A phenylalanine sits on a helix of RelE, a bacterial addiction module toxin, among neighbors both hydrophobic and charged. This surface is the target for variants of a 123-residue nanobody. Every structure described here, like every gain, loss or tie in binding, is a computed estimate rather than a measurement.

Target sequence: MIYKIDFTRAARKQFLGFPEQVQIRLEEKIDKLAKDPRPNGVEKLSGLENIYRIRIGKYRVIYNIQDEVLIVLVVKIGHRKEVYRR

Starting nanobody: EVQLVESGGGLVQAGGSLRLFCAASGFTFGNFVMAWLRQAPGKRREWVATIKKDGSILYADSVKDRFTISRDNAKNTVSLQMNSLKPEDTAIYFCARGFDSFPTDSVEAYDYWGQGTQVTVSS

Predicted starting complex, target first:
Amino acid sequence: MIYKIDFTRAARKQFLGFPEQVQIRLEEKIDKLAKDPRPNGVEKLSGLENIYRIRIGKYRVIYNIQDEVLIVLVVKIGHRKEVYRR
Amino acid sequence: EVQLVESGGGLVQAGGSLRLFCAASGFTFGNFVMAWLRQAPGKRREWVATIKKDGSILYADSVKDRFTISRDNAKNTVSLQMNSLKPEDTAIYFCARGFDSFPTDSVEAYDYWGQGTQVTVSS
Repeated sequence: MIYKIDFTRAARKQFLGFPEQVQIRLEEKIDKLAKDPRPNGVEKLSGLENIYRIRIGKYRVIYNIQDEVLIVLVVKIGHRKEVYRR
Repeated sequence: EVQLVESGGGLVQAGGSLRLFCAASGFTFGNFVMAWLRQAPGKRREWVATIKKDGSILYADSVKDRFTISRDNAKNTVSLQMNSLKPEDTAIYFCARGFDSFPTDSVEAYDYWGQGTQVTVSS
């Protein structure tokens, strides 16, 4: 089964704000979710329906899986260390 | 800085041909989707053709079988061969950069484009 990858407006804005090397790394891993939306090592976020987190280097990608319509919706991309700065 | 510089536009008779070129710099060319967009006078910018990183190609219905997009990753160039030109093809043509993860048949998928090159097709 092949899922369609989509981004919320907020996630697209976050993605476009990252350096090119980060964009390339993120895209490589996110595109793999189309064929395997629950890869080994993925974390399902408890208390949230079909919300998952994958780690890509120092970044975390949070996404929703909509199995009935075969959509992976990227909702947030964040750098692991951001909150500790201020 | 990302730069996309289009060339090869001009005035041509209906039924004629033109070849557009785009020189890219300031980014790792082979890691991006490349496309041509166009904007006719008084109209919104529209998508024309896309060539993906893996060489896959998509065309807008209005140009299918008349236009051919190609890329040369060694020279960081994109080309658009335009045959059987019609007056409705009159527009400014823009070379654009995008991502596989975005819908590539939409203008919104592209984050940079050049200044454009004018193509004018006369009757």

Residues are numbered sequentially along each chain, not by an antibody scheme. Each trial edits the parent sequence, meaning the best design so far, which stays in place unless a variant surpasses it.

The first trial makes the edit Phe32→Gly in the binder's CDR1 loop. The starting design has no reliable placement on RelE, so the phenylalanine's partners are unknown. Computationally, the variant binds less favorably than the parent sequence. It too lacks a reliable placement, leaving no contacts to explain the loss.

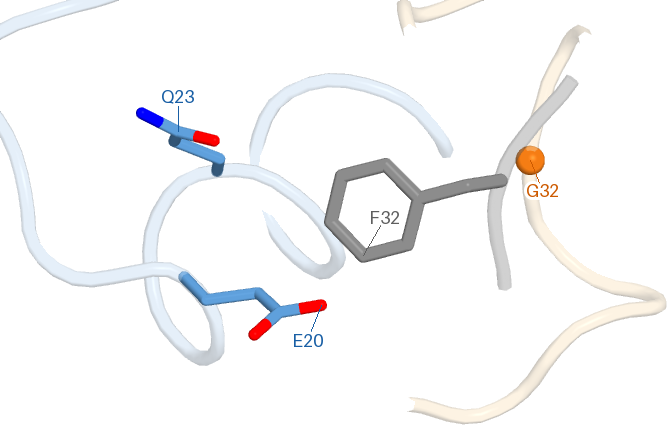
Binder edit Phe32→Gly, with the old side chain in gray, the new residue in orange and the target's Glu20 and Gln23 in blue. Only one of the repeated predictions is pictured each time, with dashes for its possible hydrogen bonds; the text goes by what most predictions agree on, which may be fewer bonds.

Phe102→Trp enlarges an aromatic residue in the binder's CDR3, whose contacts are likewise undefined. With this edit, predicted binding appears diminished. The complex remains uncertain and offers no structural explanation.

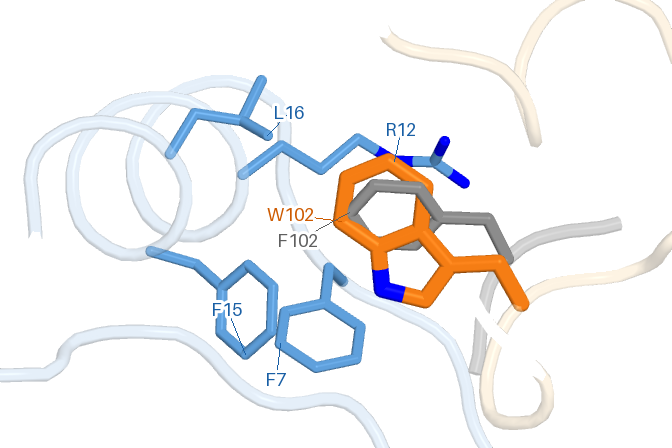
Binder edit Phe102→Trp with target Phe7, Arg12, Phe15 and Leu16.

Asp100→Asn replaces a CDR3 carboxylate, as yet without assignable partners, with a neutral amide. The variant is predicted to bind more strongly than the parent sequence, and the edit is carried forward. A defined complex emerges, in which Asn100 rests against target Glu27, shares a backbone hydrogen bond with it and also hydrogen-bonds to target Asp31. Aspartate is probably repelled by these acids, whereas the similarly sized amide carries no charge and can donate hydrogen bonds.

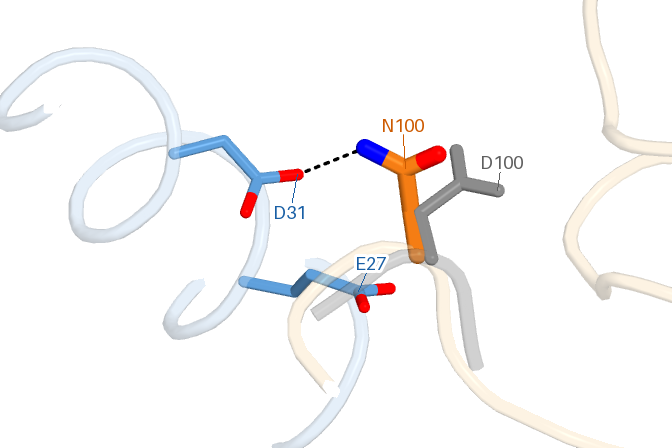
Binder edit Asp100→Asn with target Glu27 and Asp31.

Phe99→Leu alters the adjacent CDR3 residue, whose ring lies against the target's helical residues Phe15, Leu16, Gln23 and Glu27. The edit severely compromises predicted affinity, and the binder can no longer be placed with confidence. Leucine is hydrophobic but presumably covers too little of this surface.

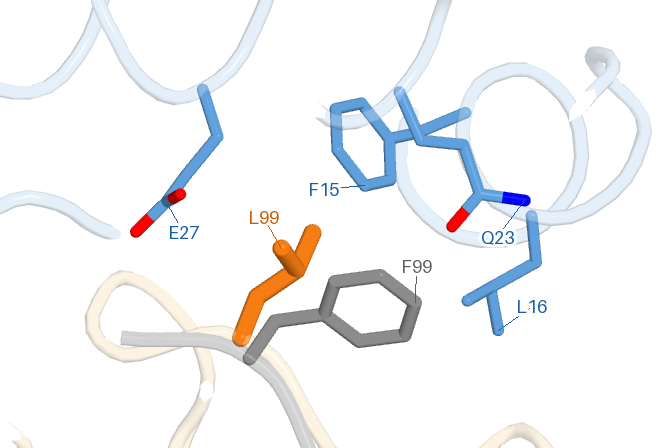
Binder edit Phe99→Leu with target Phe15, Leu16, Gln23 and Glu27.

Phe99→Met puts a flexible thioether chain where the same ring meets target Phe15 and its neighbors. The substitution greatly reduces computed affinity, again leaving no trustworthy arrangement. Methionine has reach, but the site seems to prefer a broad, rigid face.

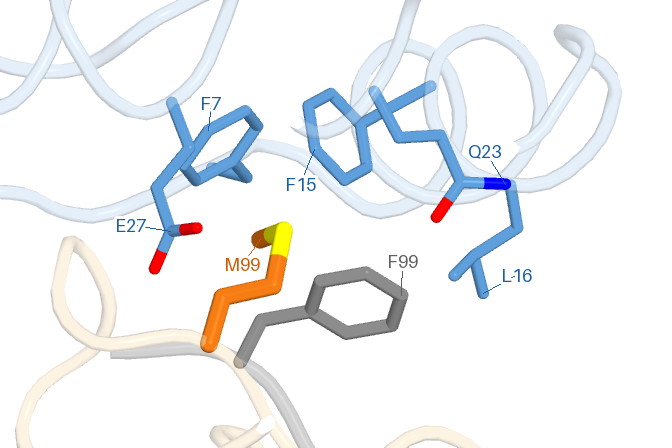
Binder edit Phe99→Met with target Phe7, Phe15, Leu16, Gln23 and Glu27.

Ala109→Gly removes a CDR3 methyl group from a residue that only grazes target Arg12. By computation, this binder compares favorably with the parent sequence and replaces it. Gly109 makes no persistent contact with RelE, so direct interactions do not explain the gain. Less bulk or a freer backbone may help the loop settle.

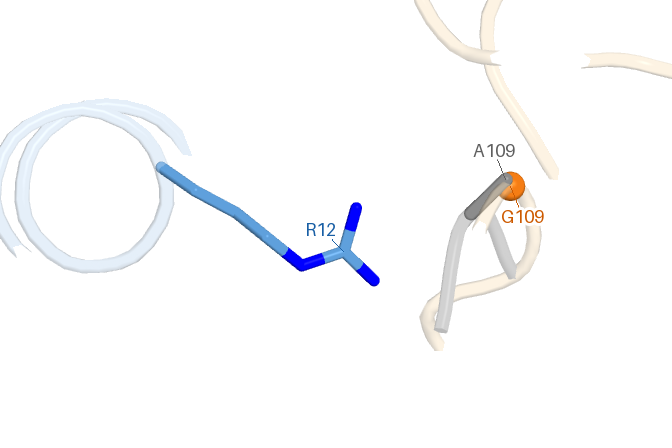
Binder edit Ala109→Gly with target Arg12.

Ser101→Leu changes a CDR3 residue that touches target Phe7, hydrogen-bonds to Asp31 and has a backbone hydrogen bond with Glu27. With leucine present, modelled binding appears enhanced, and the edit joins the parent sequence. The hydrogen bonds give way to packing against target Phe7, Phe15, Glu27, Ile30 and Asp31. Burying nonpolar surface between the target's strand and helices probably repays the lost polar interactions.

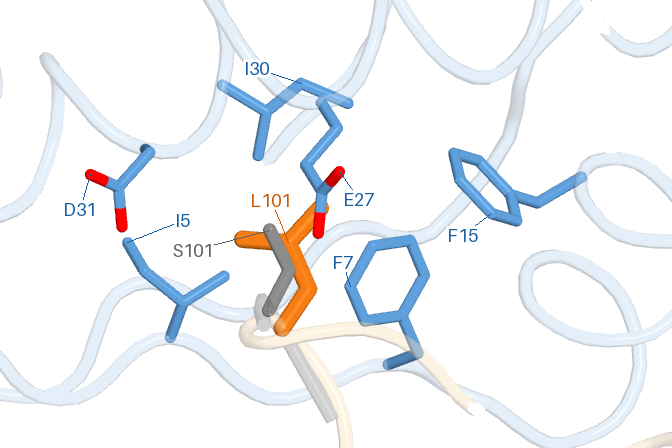
Binder edit Ser101→Leu with target Ile5, Phe7, Phe15, Glu27, Ile30 and Asp31.

Phe102→Val concerns a binder ring that now nestles against target Phe7, Arg12, Phe15 and Leu16. The variant is expected to bind far less strongly than the parent sequence. No dependable complex forms, plausibly because the short, branched valine cannot span the surface that the ring covers.

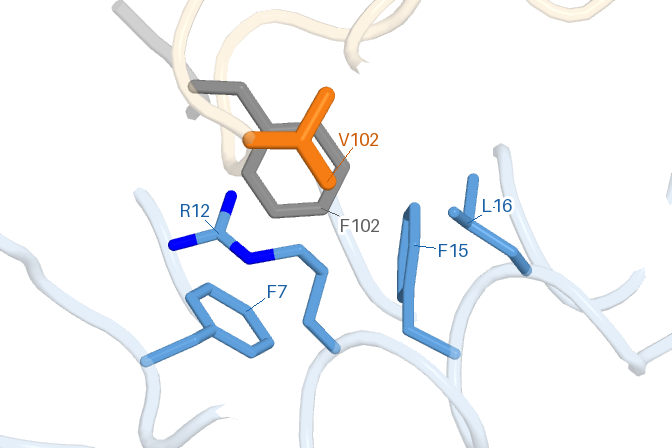
Binder edit Phe102→Val with target Phe7, Arg12, Phe15 and Leu16.

Asp111→Glu lengthens a CDR3 acid that leans on target Leu16. The edit leaves predicted affinity about the same and is not retained. Glu111 keeps that contact and reaches target Arg12, packing against it and forming a salt bridge. The cost of desolvating the charges and ordering a longer side chain may cancel the attraction.

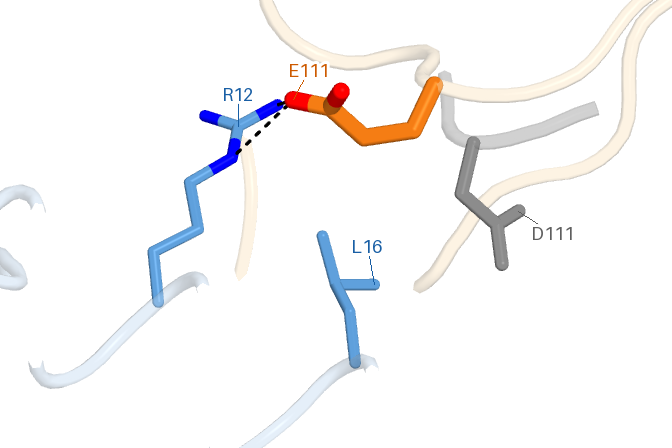
Binder edit Asp111→Glu with target Arg12 and Leu16.

Phe32→Asn places a small amide in CDR1, where the ring now lies on target Glu20 and Ile24. The substitution reduces modelled affinity. Asn32 finds no lasting partner, binder Asn31 loses contact with Ile24, and Lys53 in CDR2 loses its salt bridge to target Glu27. The ring probably helps seat the neighboring residues, which would also fit the earlier glycine result.

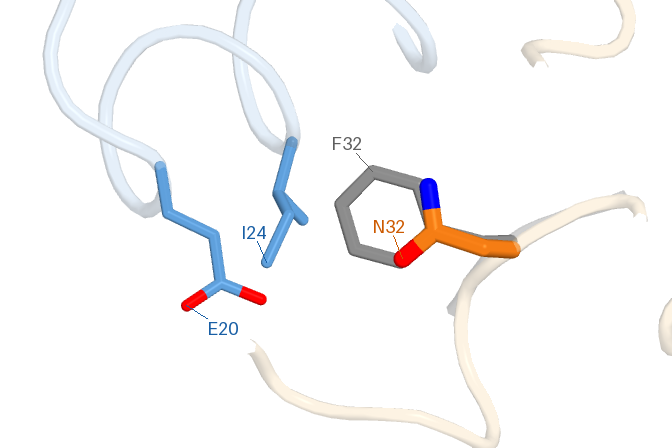
Binder edit Phe32→Asn with target Glu20 and Ile24.

Phe102→Arg introduces a positive charge where the binder meets target Phe7, Arg12, Phe15 and Leu16. Computationally, the variant binds much less favorably than the parent sequence, and its position on RelE becomes uncertain. A cation is probably ill suited to a largely nonpolar patch bordered by another arginine.

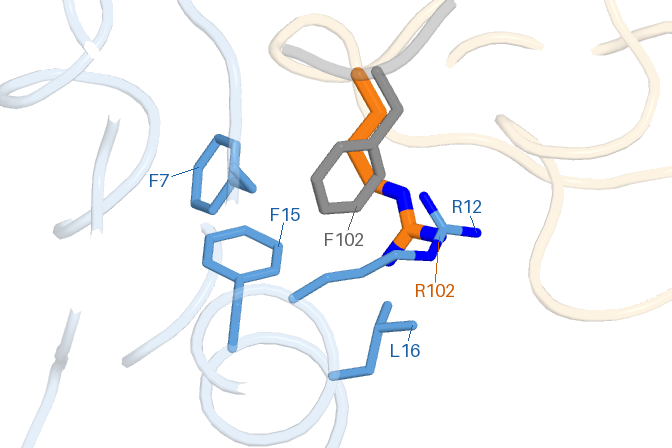
Binder edit Phe102→Arg, laid onto the parent sequence's pose, with target Phe7, Arg12, Phe15 and Leu16.

Phe27→Met exchanges a CDR1 ring that merely brushes target Glu20. In its presence, predicted binding appears essentially unaffected, and the parent sequence stands. Methionine touches Glu20 just as lightly, suggesting a peripheral position that accepts either hydrophobic side chain.

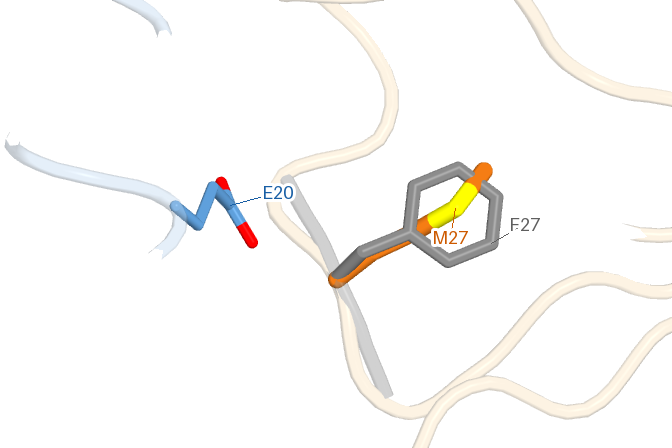
Binder edit Phe27→Met with target Glu20.

Phe99→Leu returns, now alongside Leu101 and Gly109, with the binder's ring still on target Phe15, Leu16, Gln23 and Glu27. The variant is computed to bind less strongly than the parent sequence. This time the complex stays defined: leucine retains Phe15 and Glu27 but loses Leu16 and Gln23, and a new salt bridge from binder Asp111 to target Arg12 does not make up the difference. The intervening edits may cushion the loss of the ring.

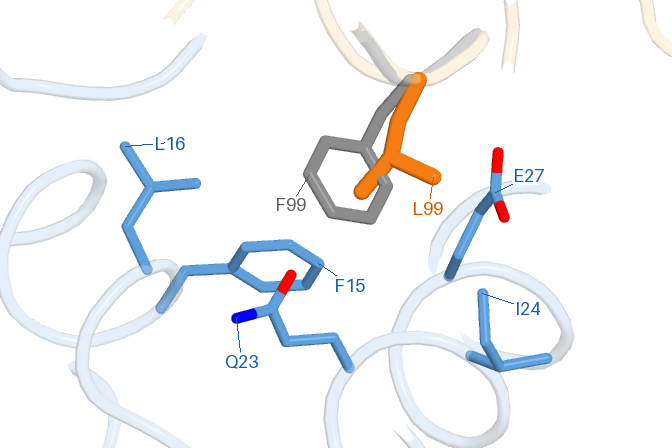
Binder edit Phe99→Leu with target Phe15, Leu16, Gln23, Ile24 and Glu27.

Gly109→Tyr adds a phenol ring at a CDR3 position now in glancing contact with target Arg12. The edit compromises predicted affinity. Tyrosine presses against Arg12, and binder Glu108 trades its backbone hydrogen bond with that arginine for packing and a salt bridge. Binder Leu101 gains a backbone hydrogen bond with target Glu27 but leaves target Phe15, while binder Phe99 loses Glu27. Bulk here seems to buy peripheral contacts at the expense of central packing.

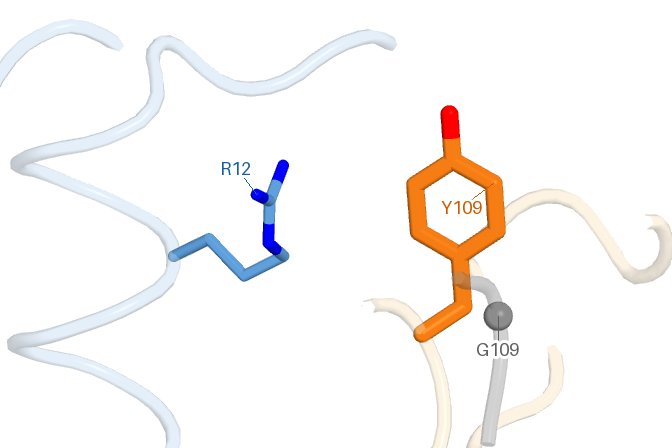
Binder edit Gly109→Tyr with target Arg12.

Gly109→Trp sets a larger ring at the same binder position beside target Arg12. The substitution sharply reduces computed affinity. Tryptophan lies against the arginine, and binder Leu101 again gains the backbone bond with target Glu27 while losing Phe15. Together with alanine and tyrosine, this suggests that the loop fits best with no side chain here.

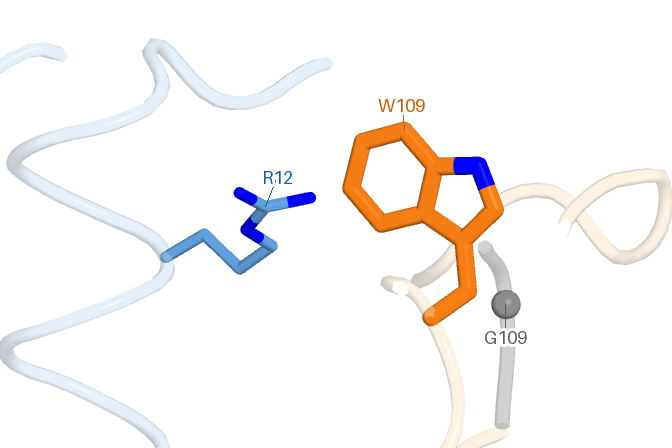
Binder edit Gly109→Trp with target Arg12.

Phe102→Ile substitutes a branched aliphatic chain for the binder ring that rests on target Phe7, Arg12, Phe15 and Leu16. In the calculation, this binder compares very unfavorably with the parent sequence. It has no credible placement, which implies that hydrophobicity alone is insufficient here.

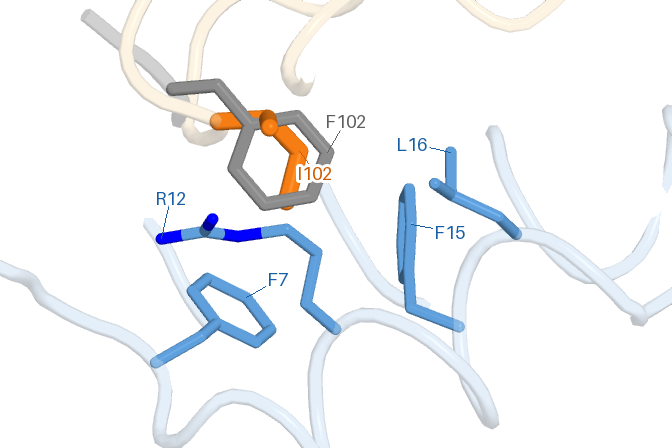
Binder edit Phe102→Ile with target Phe7, Arg12, Phe15 and Leu16.

Phe102→Thr offers those same target residues a small hydroxyl-bearing side chain in place of the ring. With threonine, predicted binding appears greatly diminished, and the complex is again unresolved. Threonine probably combines valine's short reach with a polarity that the patch cannot satisfy.

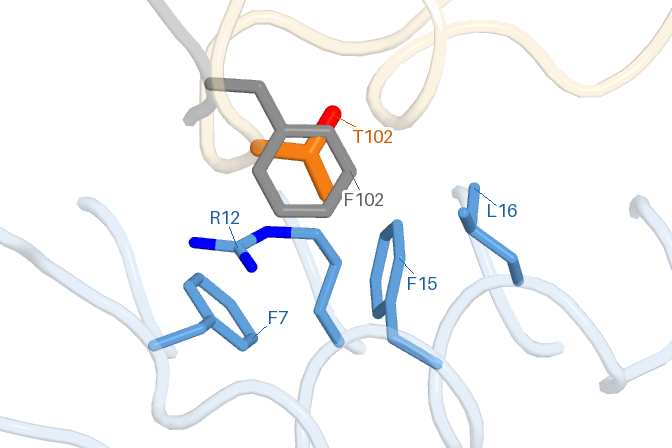
Binder edit Phe102→Thr with target Phe7, Arg12, Phe15 and Leu16.

The best design of the series carries Asp100→Asn, Ser101→Leu and Ala109→Gly. Its predicted binding is far better than that of the starting nanobody, although confidence in the modelled interface is only moderate.

Final nanobody: EVQLVESGGGLVQAGGSLRLFCAASGFTFGNFVMAWLRQAPGKRREWVATIKKDGSILYADSVKDRFTISRDNAKNTVSLQMNSLKPEDTAIYFCARGFNLFPTDSVEGYDYWGQGTQVTVSS

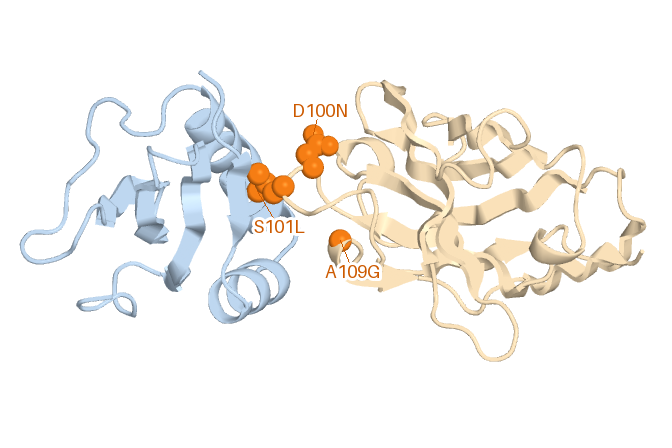
The whole final complex, with RelE in pale blue, the binder in pale orange and the side chains that differ from the start as orange spheres.

Against RelE, the predictions favor a CDR3 that covers the hydrophobic surface around target Phe15 with phenylalanines at 99 and 102 and a leucine at 101. Shape seems to matter as well as hydrophobicity, since every replacement tried for either ring fares worse, including tryptophan at 102 in the starting design. Near target Glu27 and Asp31, they favor a neutral amide over an acid at binder position 100, and at binder position 109 they favor glycine.

Around this core, the modelled interface draws on binder Phe32 against target Glu20 and Ile24, with polar support from binder Thr28, Lys53 and Glu108 to target Glu20, Glu27 and Arg12, respectively, although no trial edits those polar residues. The predictions discourage small side chains at binder position 32, aliphatic or polar ones at 102 and bulk at 109, and they give no reason to trade central packing for a salt bridge to target Arg12.